# Designing a nanobody against a Nocardia recombinase domain

The target is a resolvase/invertase-type recombinase catalytic domain-containing protein from Nocardia.

Target sequence: MAALRPLMFGYLCDHLVDDPGHWEALIAETAAAEGFDLGEIFHERRLDNGLVPPQFLALIDALRRADAHVVAIPAGHLSGHAVPEMCLVDRLMDGAGTRIHEVRERSLAG

Starting nanobody, numbered sequentially along the chain: QVQLVESGGGLVQPGRSLRLSCAASGYDISDHFMAWYRQAPGKQRELVASITSYGYAIYADSVKGRFTISRDNGKNTVYLQMNSLKPEDTAVYYCNVRGPDYWGQGTQVTVSS

The predicted pose of the binder on its target:
């Protein structure tokens, strides 16, 4: 195991789910399935009255420092912040050169 | 001042067990992945195990089934239980806080008859 795999990061709003640990596992499984090491999952635990969520800023910094270009985010977790979702998406895509992998619960058969 | 202090290393015979501890101070580890890396002489540092904020564990293939990572956020501490030790496990073991990327000084584990 001489070569390191590329890094993926996660972003998870704990207050939007009943079981944040379950979503951590889904994000980790997504990273493994796509051939990435999972570097960190940034947890937004409190609603912030600021313009940009603080853990989202930490995510941007981590992506840049690690030269990482993929982030796993559960569906809907960029919505509902004071900053509109498209502004957060634009920051990831333009500012960090990052692709978003949307994580969903596994669908039922059919 | 952030400080990570590893302990529990030593010299043991093959097949025995050791438990490493990493106590963090000056930084709350609860929201971060914690990881154990190791570096054998003349080799690159490699990931051994990591554990998410809520306790999901990820292992290198070489240690899966033998090593167990755990955390006690109340004690700001992460552990590595190492069972069925082999000579190939000989290395300096390092504790790491992901996110901010803080490292401990390391603890030596030597597995030799």
């Amino acid at each position: 195991m001489a070569a390191l795999r590329p890094l993926m990061f996660g972003y998870l709003c704990d207050h939007l789910v009943d079981d944040p640990g379950h979503w951590e596992a889904l994000i980790a499984e997504t990273a493994a399935a796509e051939g990435f090491d999972l570097g960190e999952i940034f947890h937004e635990r409190r609603l912030d009255n600021g313009l940009v969520p603080p853990q989202f800023l930490a995510l941007i910094d981590a992506l840049r420092r690690a030269d990482a270009h993929v982030v796993a985010i559960p569906a809907g977790h960029l919505s509902g912040h004071a900053v509109p979702e498209m502004c957060l998406v634009d920051r990831l895509m333009d500012g960090a050169g990052t692709r978003i992998h949307e994580v969903r619960e596994r669908s039922l058969a059919g | 001042q952030v400080q990570l202090v590893e302990s529990g290393g030593g010299l043991v015979q093959p097949g025995r067990s050791l438990r490493l501890s990493c106590a963090a101070s000056g930084y709350d580890i609860s929201d971060h992945f914690m990881a154990w890396y190791r570096q054998a002489p003349g080799k690159q540092r490699e990931l051994v195990a990591s554990i998410t904020s809520y306790g999901y564990a990820i292992y290198a293939d070489s240690v899966k089934g033998r090593f167990t990572i755990s955390r006690d956020n109340g004690k700001n501490t992460v552990y590595l239980q190492m069972n069925s030790l082999k000579p190939e496990d000989t290395a300096v073991y390092y504790c790491n806080v992901r996110g901010p990327d803080y490292w401990g000084q390391g603890t030596q584990v030597t597995v030799s008859s």

Nothing here was measured: every structure and every effect on binding is a computed prediction.

## 1. Y54R

What happens if arginine replaces Tyr54, in the binder's CDR2 loop? The tyrosine hydrogen-bonds to the target's Asp14 and rests against Pro20, Gly21, Glu24 and His43, while its backbone bonds to Glu24.

Predicted affinity falls, and the mutant cannot be placed reliably on the target. Despite the acids nearby, a flexible, charged chain probably cannot stand in for the ring's packing.

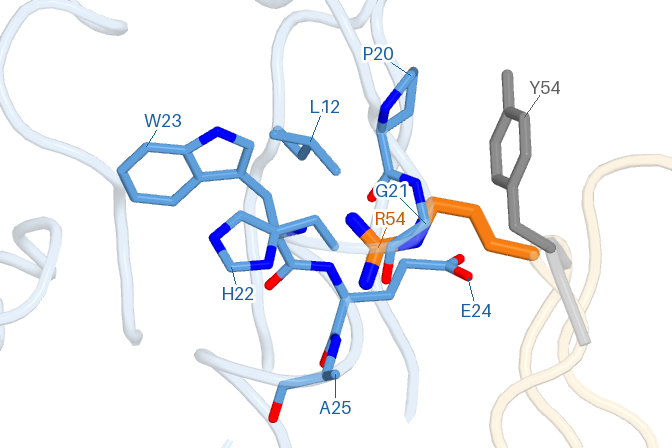
Y54R overlaid on the earlier pose near target Pro20, Gly21 and Glu24, with the old side chain gray, the new one orange and target residues blue. Only one of the repeated predictions is pictured each time, with dashes for its possible hydrogen bonds; a bond that most other predictions lack is treated as absent in the text.

## 2. G99N

The binder's Gly99, in CDR3, only grazes the target's Glu40 and Arg65. How does asparagine fare there?

The modelled interface improves, and this mutant becomes the parent sequence. Asn99 packs against Glu40 and Phe42, so it likely fills space that glycine leaves empty, with an amide suited to partly polar surroundings.

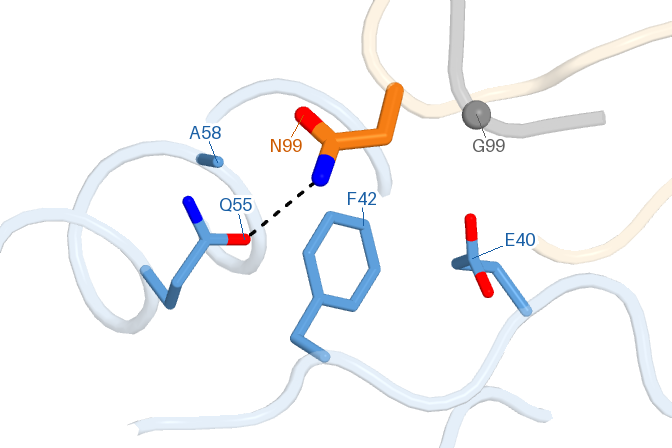
G99N with target Glu40, Phe42, Gln55 and Ala58.

## 3. Y54W

What does tryptophan do in place of the binder's Tyr54, which bonds to the target's Asp14 and lies against Pro20, Gly21, Glu24 and His43?

The result is a large predicted loss. Trp54 keeps only its packing on Glu24 and His43, and the binder shifts, losing the contact of Thr52 with target Glu24 and of Asn99 with target Phe42. The double ring seems too bulky for this site.

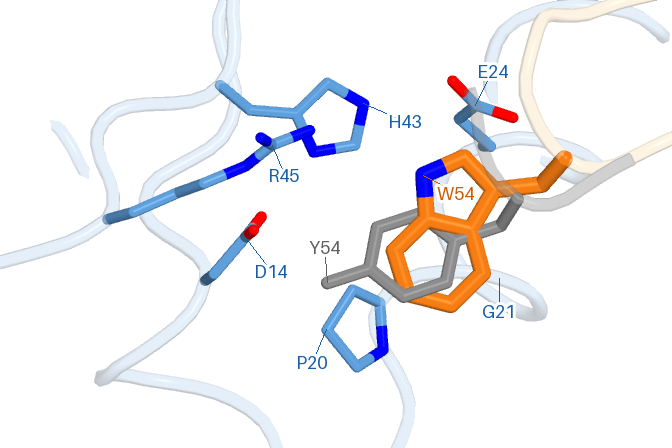
Y54W with target Asp14, Pro20, Gly21, Glu24 and His43.

## 4. R98K

Arg98, in the binder's CDR3, lies against the target's Leu7 and Gly39. What follows from a change to lysine?

It is predicted to weaken binding. Lys98 touches Gly39 but not Leu7. Elsewhere, binder Ile58 leaves target Ala28, and binder Ser53 bonds to target Glu24 through its backbone instead of its side chain. Positive charge alone appears insufficient at position 98.

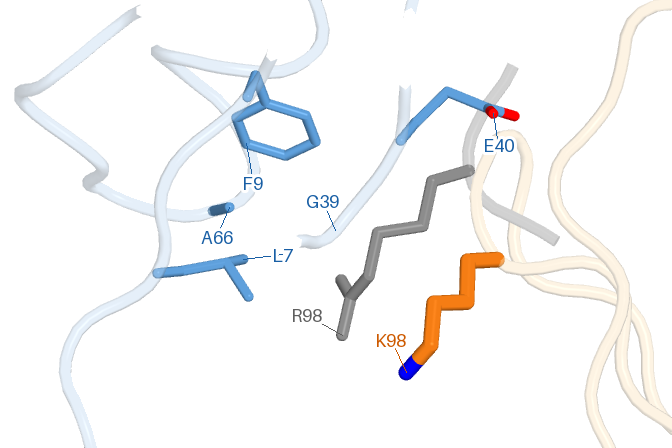
R98K with target Leu7, Phe9 and Gly39.

## 5. R98I

How does hydrophobic isoleucine compare with the binder's Arg98, beside the target's Leu7 and Gly39?

Predicted affinity falls. Ile98 retains only the Gly39 contact, perhaps because its short, branched side chain cannot span the surface that arginine covers.

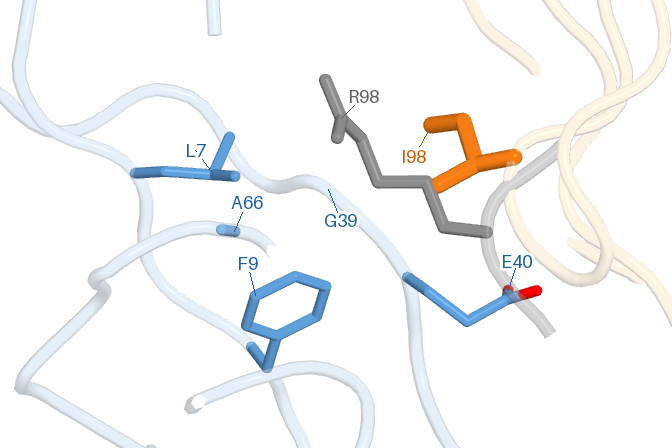
R98I with target Leu7, Phe9 and Gly39.

## 6. R98H

What if histidine takes over from the binder's Arg98, against the target's Leu7 and Gly39?

Predicted affinity is about level, so the parent sequence keeps arginine. His98 holds both contacts and adds Phe9, on a target strand. Histidine and arginine each end in a flat, nitrogen-bearing group, which may be what suits this spot.

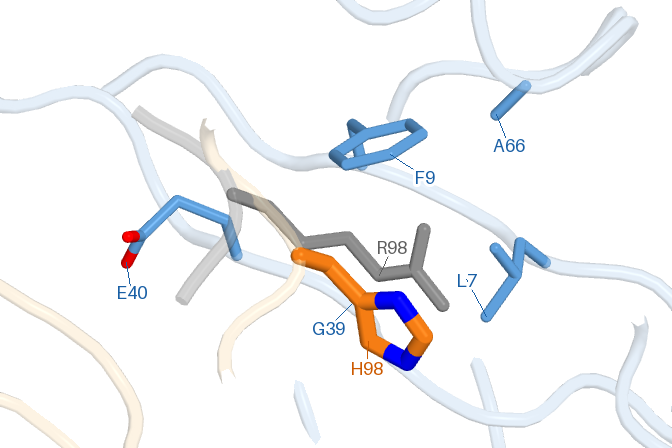
R98H with target Leu7, Phe9 and Gly39.

## 7. F33R

Phe33, in the binder's CDR1, covers the target's Leu38, Gly39, Glu40 and Ile41 and makes a backbone hydrogen bond to Glu40. What is the effect of arginine here?

The modelled interface deteriorates. Arg33 keeps that bond and adds one to the Leu38 backbone, but packs only on Gly39. The binder shifts: Thr52 and Ser53 lose their hydrogen bonds to target Glu24, Ser53 turns to Glu40, and Tyr56 meets Glu24. A charged group probably serves this patch less well than a nonpolar one.

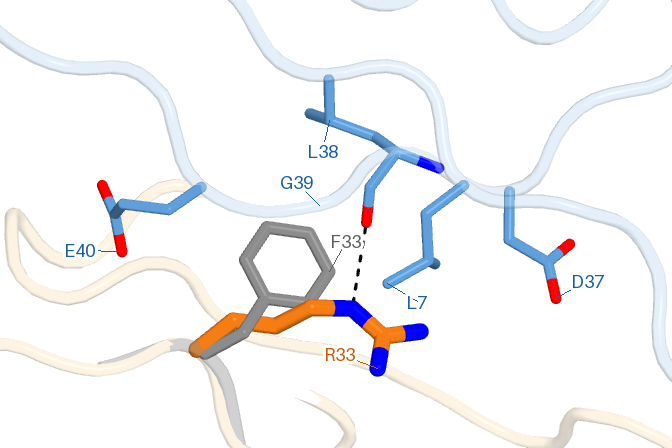
F33R near target Leu38, Gly39 and Glu40, with the old binder overlaid on the new pose.

## 8. R98L

The binder's Arg98 rests on the target's Leu7 and Gly39. What does leucine make of that position?

The change brings a predicted loss. Leu98 touches Leu7, Phe9 and Gly39, and binder Ser53 trades its side-chain bond to target Glu24 for a backbone one. Histidine touches the same residues at no predicted cost, so these contacts alone do not explain the difference.

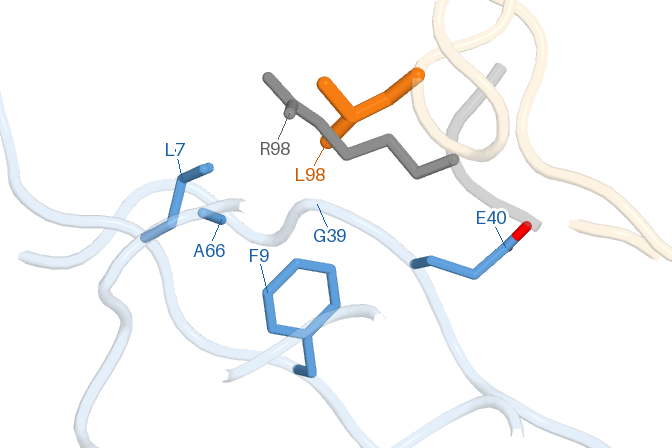
R98L with target Leu7, Phe9 and Gly39.

## 9. D101W

Asp101, in the binder's CDR3, has no consistent contact with the target. What comes of putting tryptophan there?

Predicted affinity falls. Trp101 reaches target Leu7, but binder Arg98 loses its own contact with that residue, and binder Ser53 again switches to a backbone bond with Glu24. The ring may displace a useful contact instead of adding to it.

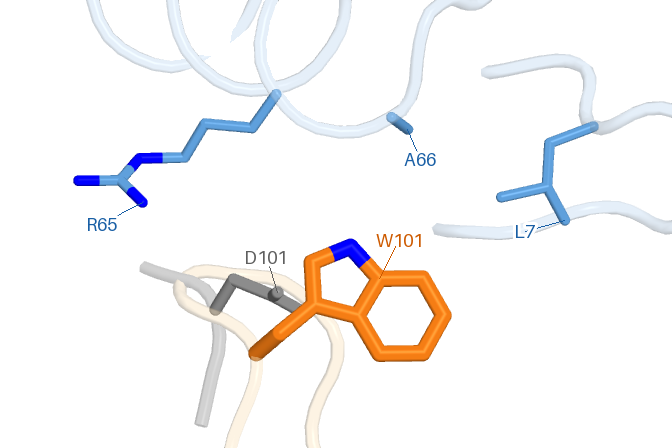
D101W with target Leu7, Arg65 and Ala66.

## 10. Y54K

How does lysine behave in place of the binder's Tyr54, which bonds to the target's Asp14 and packs on Pro20, Gly21, Glu24 and His43?

It is predicted to weaken binding greatly, and no trustworthy binding arrangement emerges. Together with the arginine mutant, this suggests that the site disfavors long, positively charged side chains.

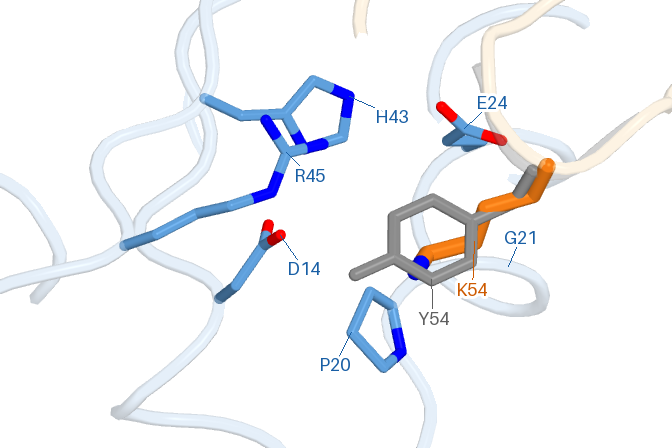
Y54K overlaid on the earlier pose, with target Asp14, Pro20, Glu24 and His43.

## 11. R98T

What happens when small, polar threonine replaces the binder's Arg98 next to the target's Leu7 and Gly39?

The modelled interface deteriorates. Thr98 packs on Phe9 and Gly39 and hydrogen-bonds to the Gly39 backbone, while the binder's framework Gln44 picks up target Leu4. The Leu7 contact is gone, however, and the additions apparently do not make up for losing arginine's reach and flat tip.

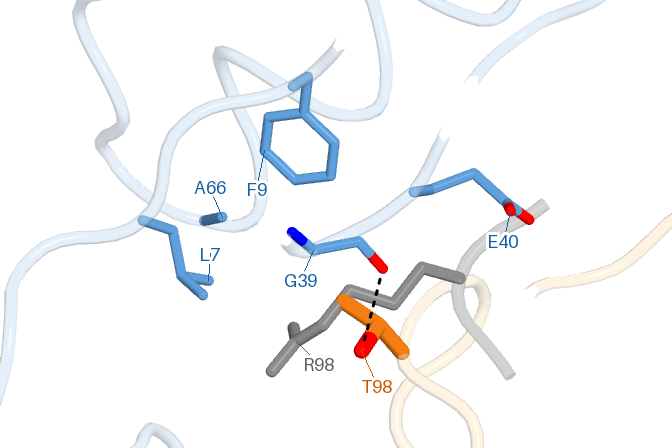
R98T with target Leu7, Phe9 and Gly39.

## 12. G55S

Gly55, in the binder's CDR2, only brushes the target's Glu24. Does a change to serine matter?

It gives a predicted gain, and Ser55 joins Asn99 in the parent sequence. The serine still hardly meets Glu24. Elsewhere, binder Gln44 gains target Leu4, and binder Ser53 loses a side-chain bond to Glu24. These contacts offer no clear explanation, though replacing a flexible glycine might steady the loop.

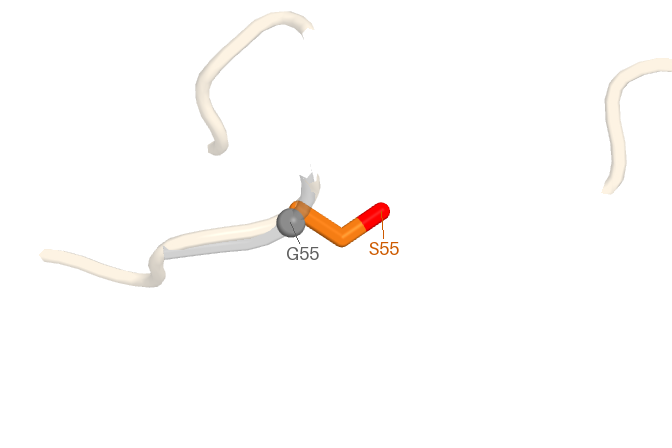
G55S, with no target residue close enough to be drawn.

## 13. S53P

The binder's Ser53, in CDR2, packs on the target's His43 and hydrogen-bonds through its backbone to Glu24. How does proline perform there?

Predicted affinity falls sharply. Pro53 still touches His43 but loses the Glu24 bond. Binder Gln44, Leu47 and Ile58 also leave target Leu4, Asp37 and Ala28, respectively, although binder Asp31 gains a salt bridge to target Arg45 and binder Arg98 bonds to the Gly39 backbone. Proline has no backbone NH to donate and restricts the loop's shape, either of which could explain the loss.

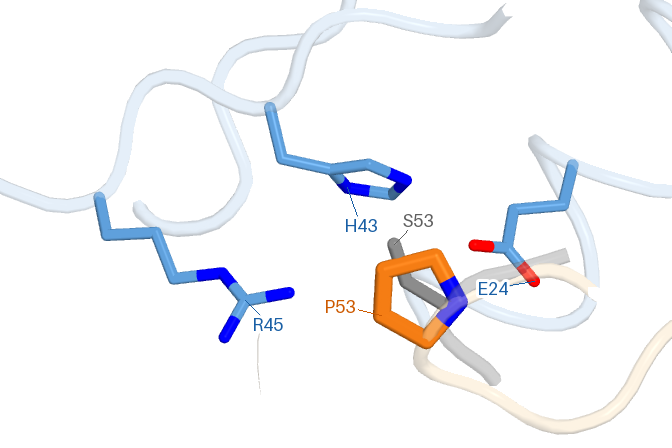
S53P with target Glu24, His43 and Arg45.

## 14. Y54L

What results from leucine at the binder's position 54, where tyrosine bonds to the target's Asp14 and Glu24 and packs on Pro20, Gly21 and His43?

Predicted binding is essentially unchanged, and tyrosine stays. Leu54 packs on Pro20, Glu24 and His43 without either hydrogen bond. In the binder's framework, Tyr37 and Arg45 replace Gln44 against target Leu4, and Tyr37 bonds to target Asp37. Uncharged packing of moderate size may be the main need at position 54, though the framework contacts could be compensating.

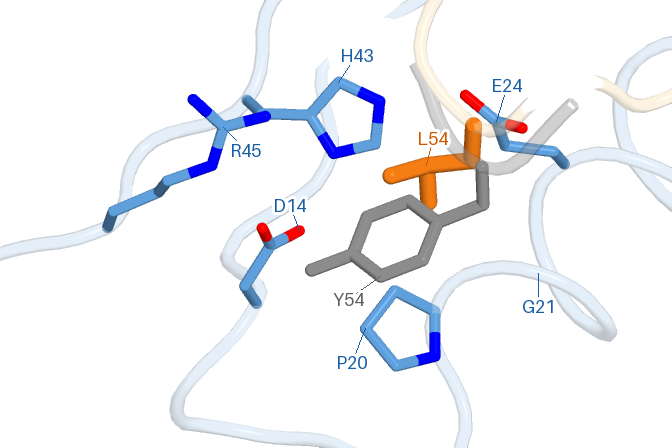
Y54L with target Asp14, Pro20, Glu24 and His43.

## 15. N99G

In the current parent sequence, Asn99 packs on the target's Glu40 and Phe42 and hydrogen-bonds to Gln55. What does a return to glycine do?

The modelled interface deteriorates markedly. Gly99 gives up all those contacts, and neither its backbone bond to target Arg65 nor a salt bridge from binder Asp31 to target Arg45 offsets them. This supports the inference that the asparagine side chain itself contributes.

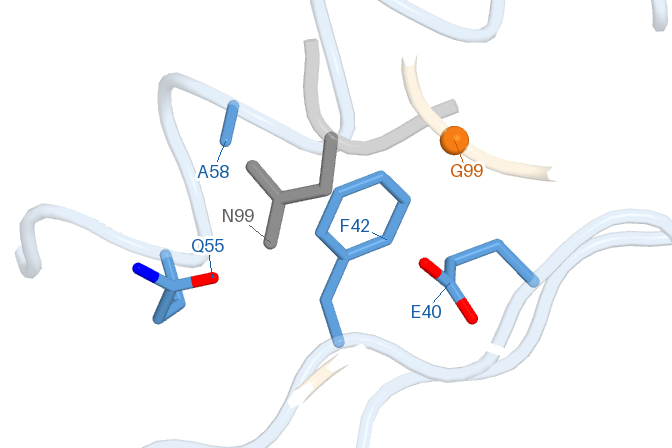
N99G with target Glu40, Phe42, Gln55 and Ala58.

## 16. F33M

How does methionine compare with the binder's Phe33, which lies across the target from Leu38 to Ile41 and bonds through its backbone to Glu40?

Predicted affinity rises, and Met33 enters the parent sequence. It packs on just Leu38 and Glu40 and keeps the backbone bond. Meanwhile, binder Asp31 forms a salt bridge with target Arg45, and binder Ser53 gains hydrogen bonds to Glu24 and His43. A pliable, nonpolar side chain may let the neighboring polar groups settle into place.

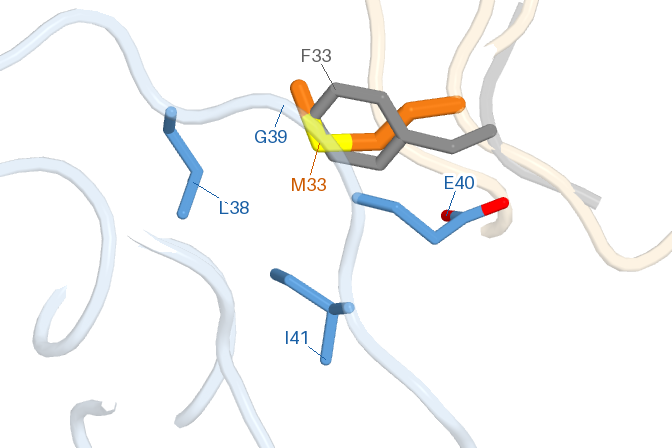
F33M with target Leu38, Gly39, Glu40 and Ile41.

## 17. R98P

What is the effect of proline in place of the binder's Arg98, which packs on the target's Leu7 and Gly39?

There is a predicted loss. Pro98 leaves Leu7 and scarcely reaches Gly39, and binder Leu47 comes away from target Asp37. The compact ring probably covers too little surface and may also constrain CDR3.

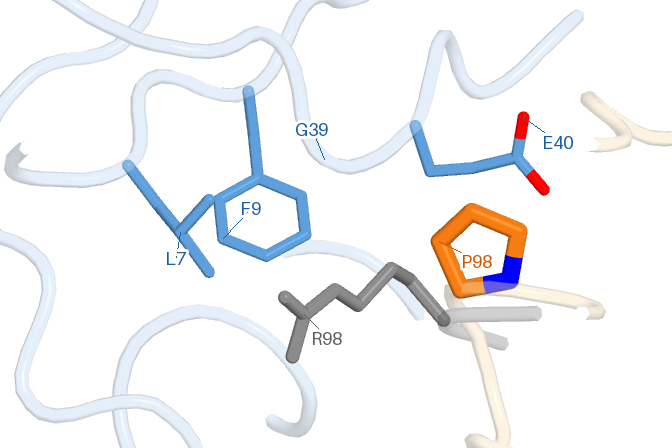
R98P with target Leu7, Phe9 and Gly39.

## 18. S55H

The binder's Ser55 makes only glancing contact with the target's Glu24. What does the larger histidine do?

Predicted affinity holds steady, and serine is retained. His55 likewise just skims Glu24, suggesting that this side chain lies largely outside the interface.

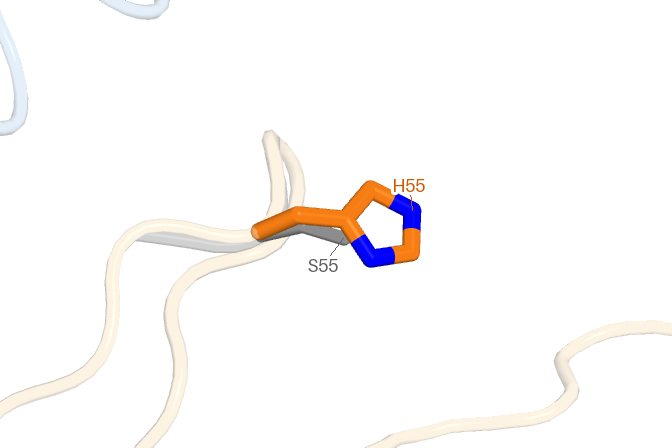
S55H, with no target residue near enough to be drawn.

## What this target wants from a binder

The best design overall is mutant 16, which carries G99N, G55S and F33M. Its interface is modelled with confidence, and its predicted binding is far better than that of the starting nanobody.

Final sequence: QVQLVESGGGLVQPGRSLRLSCAASGYDISDHMMAWYRQAPGKQRELVASITSYSYAIYADSVKGRFTISRDNGKNTVYLQMNSLKPEDTAVYYCNVRNPDYWGQGTQVTVSS

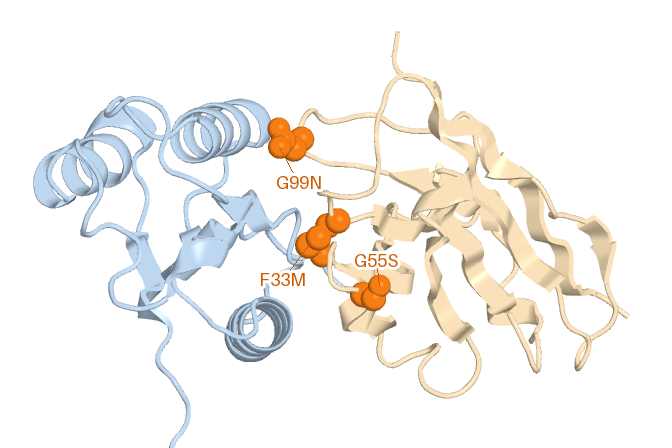
The final complex, with the target pale blue, the binder pale orange and the side chains that differ from the start as orange spheres.

In CDR2, the predictions favor hydrogen bonds from Thr52, Ser53 and the Tyr54 backbone to the target's Glu24, with Tyr56 and Ile58 packed on the helix around Ala28. Position 54 suits an uncharged side chain of moderate size, tyrosine or leucine. At position 55, serine is preferred to glycine, and histidine does about as well as serine.

In CDR1, they favor flexible, nonpolar methionine at position 33, against the target's Leu38 and Glu40. Beside it, His32 bonds to Glu40 and Asp31 pairs with the target's Arg45, though neither binder residue was varied.

In CDR3, they favor arginine or histidine at position 98, over the target's Leu7 and Gly39, and asparagine at 99, against Glu40 and Phe42.

The predictions argue against arginine at 33, proline at 53, and arginine, lysine or tryptophan at 54. They also disfavor lysine, isoleucine, leucine, threonine or proline at 98, glycine at 99 and tryptophan at 101. Although this face of the target carries several acids, added positive charge brings a predicted loss at both 33 and 54, where well-fitted packing appears to matter more.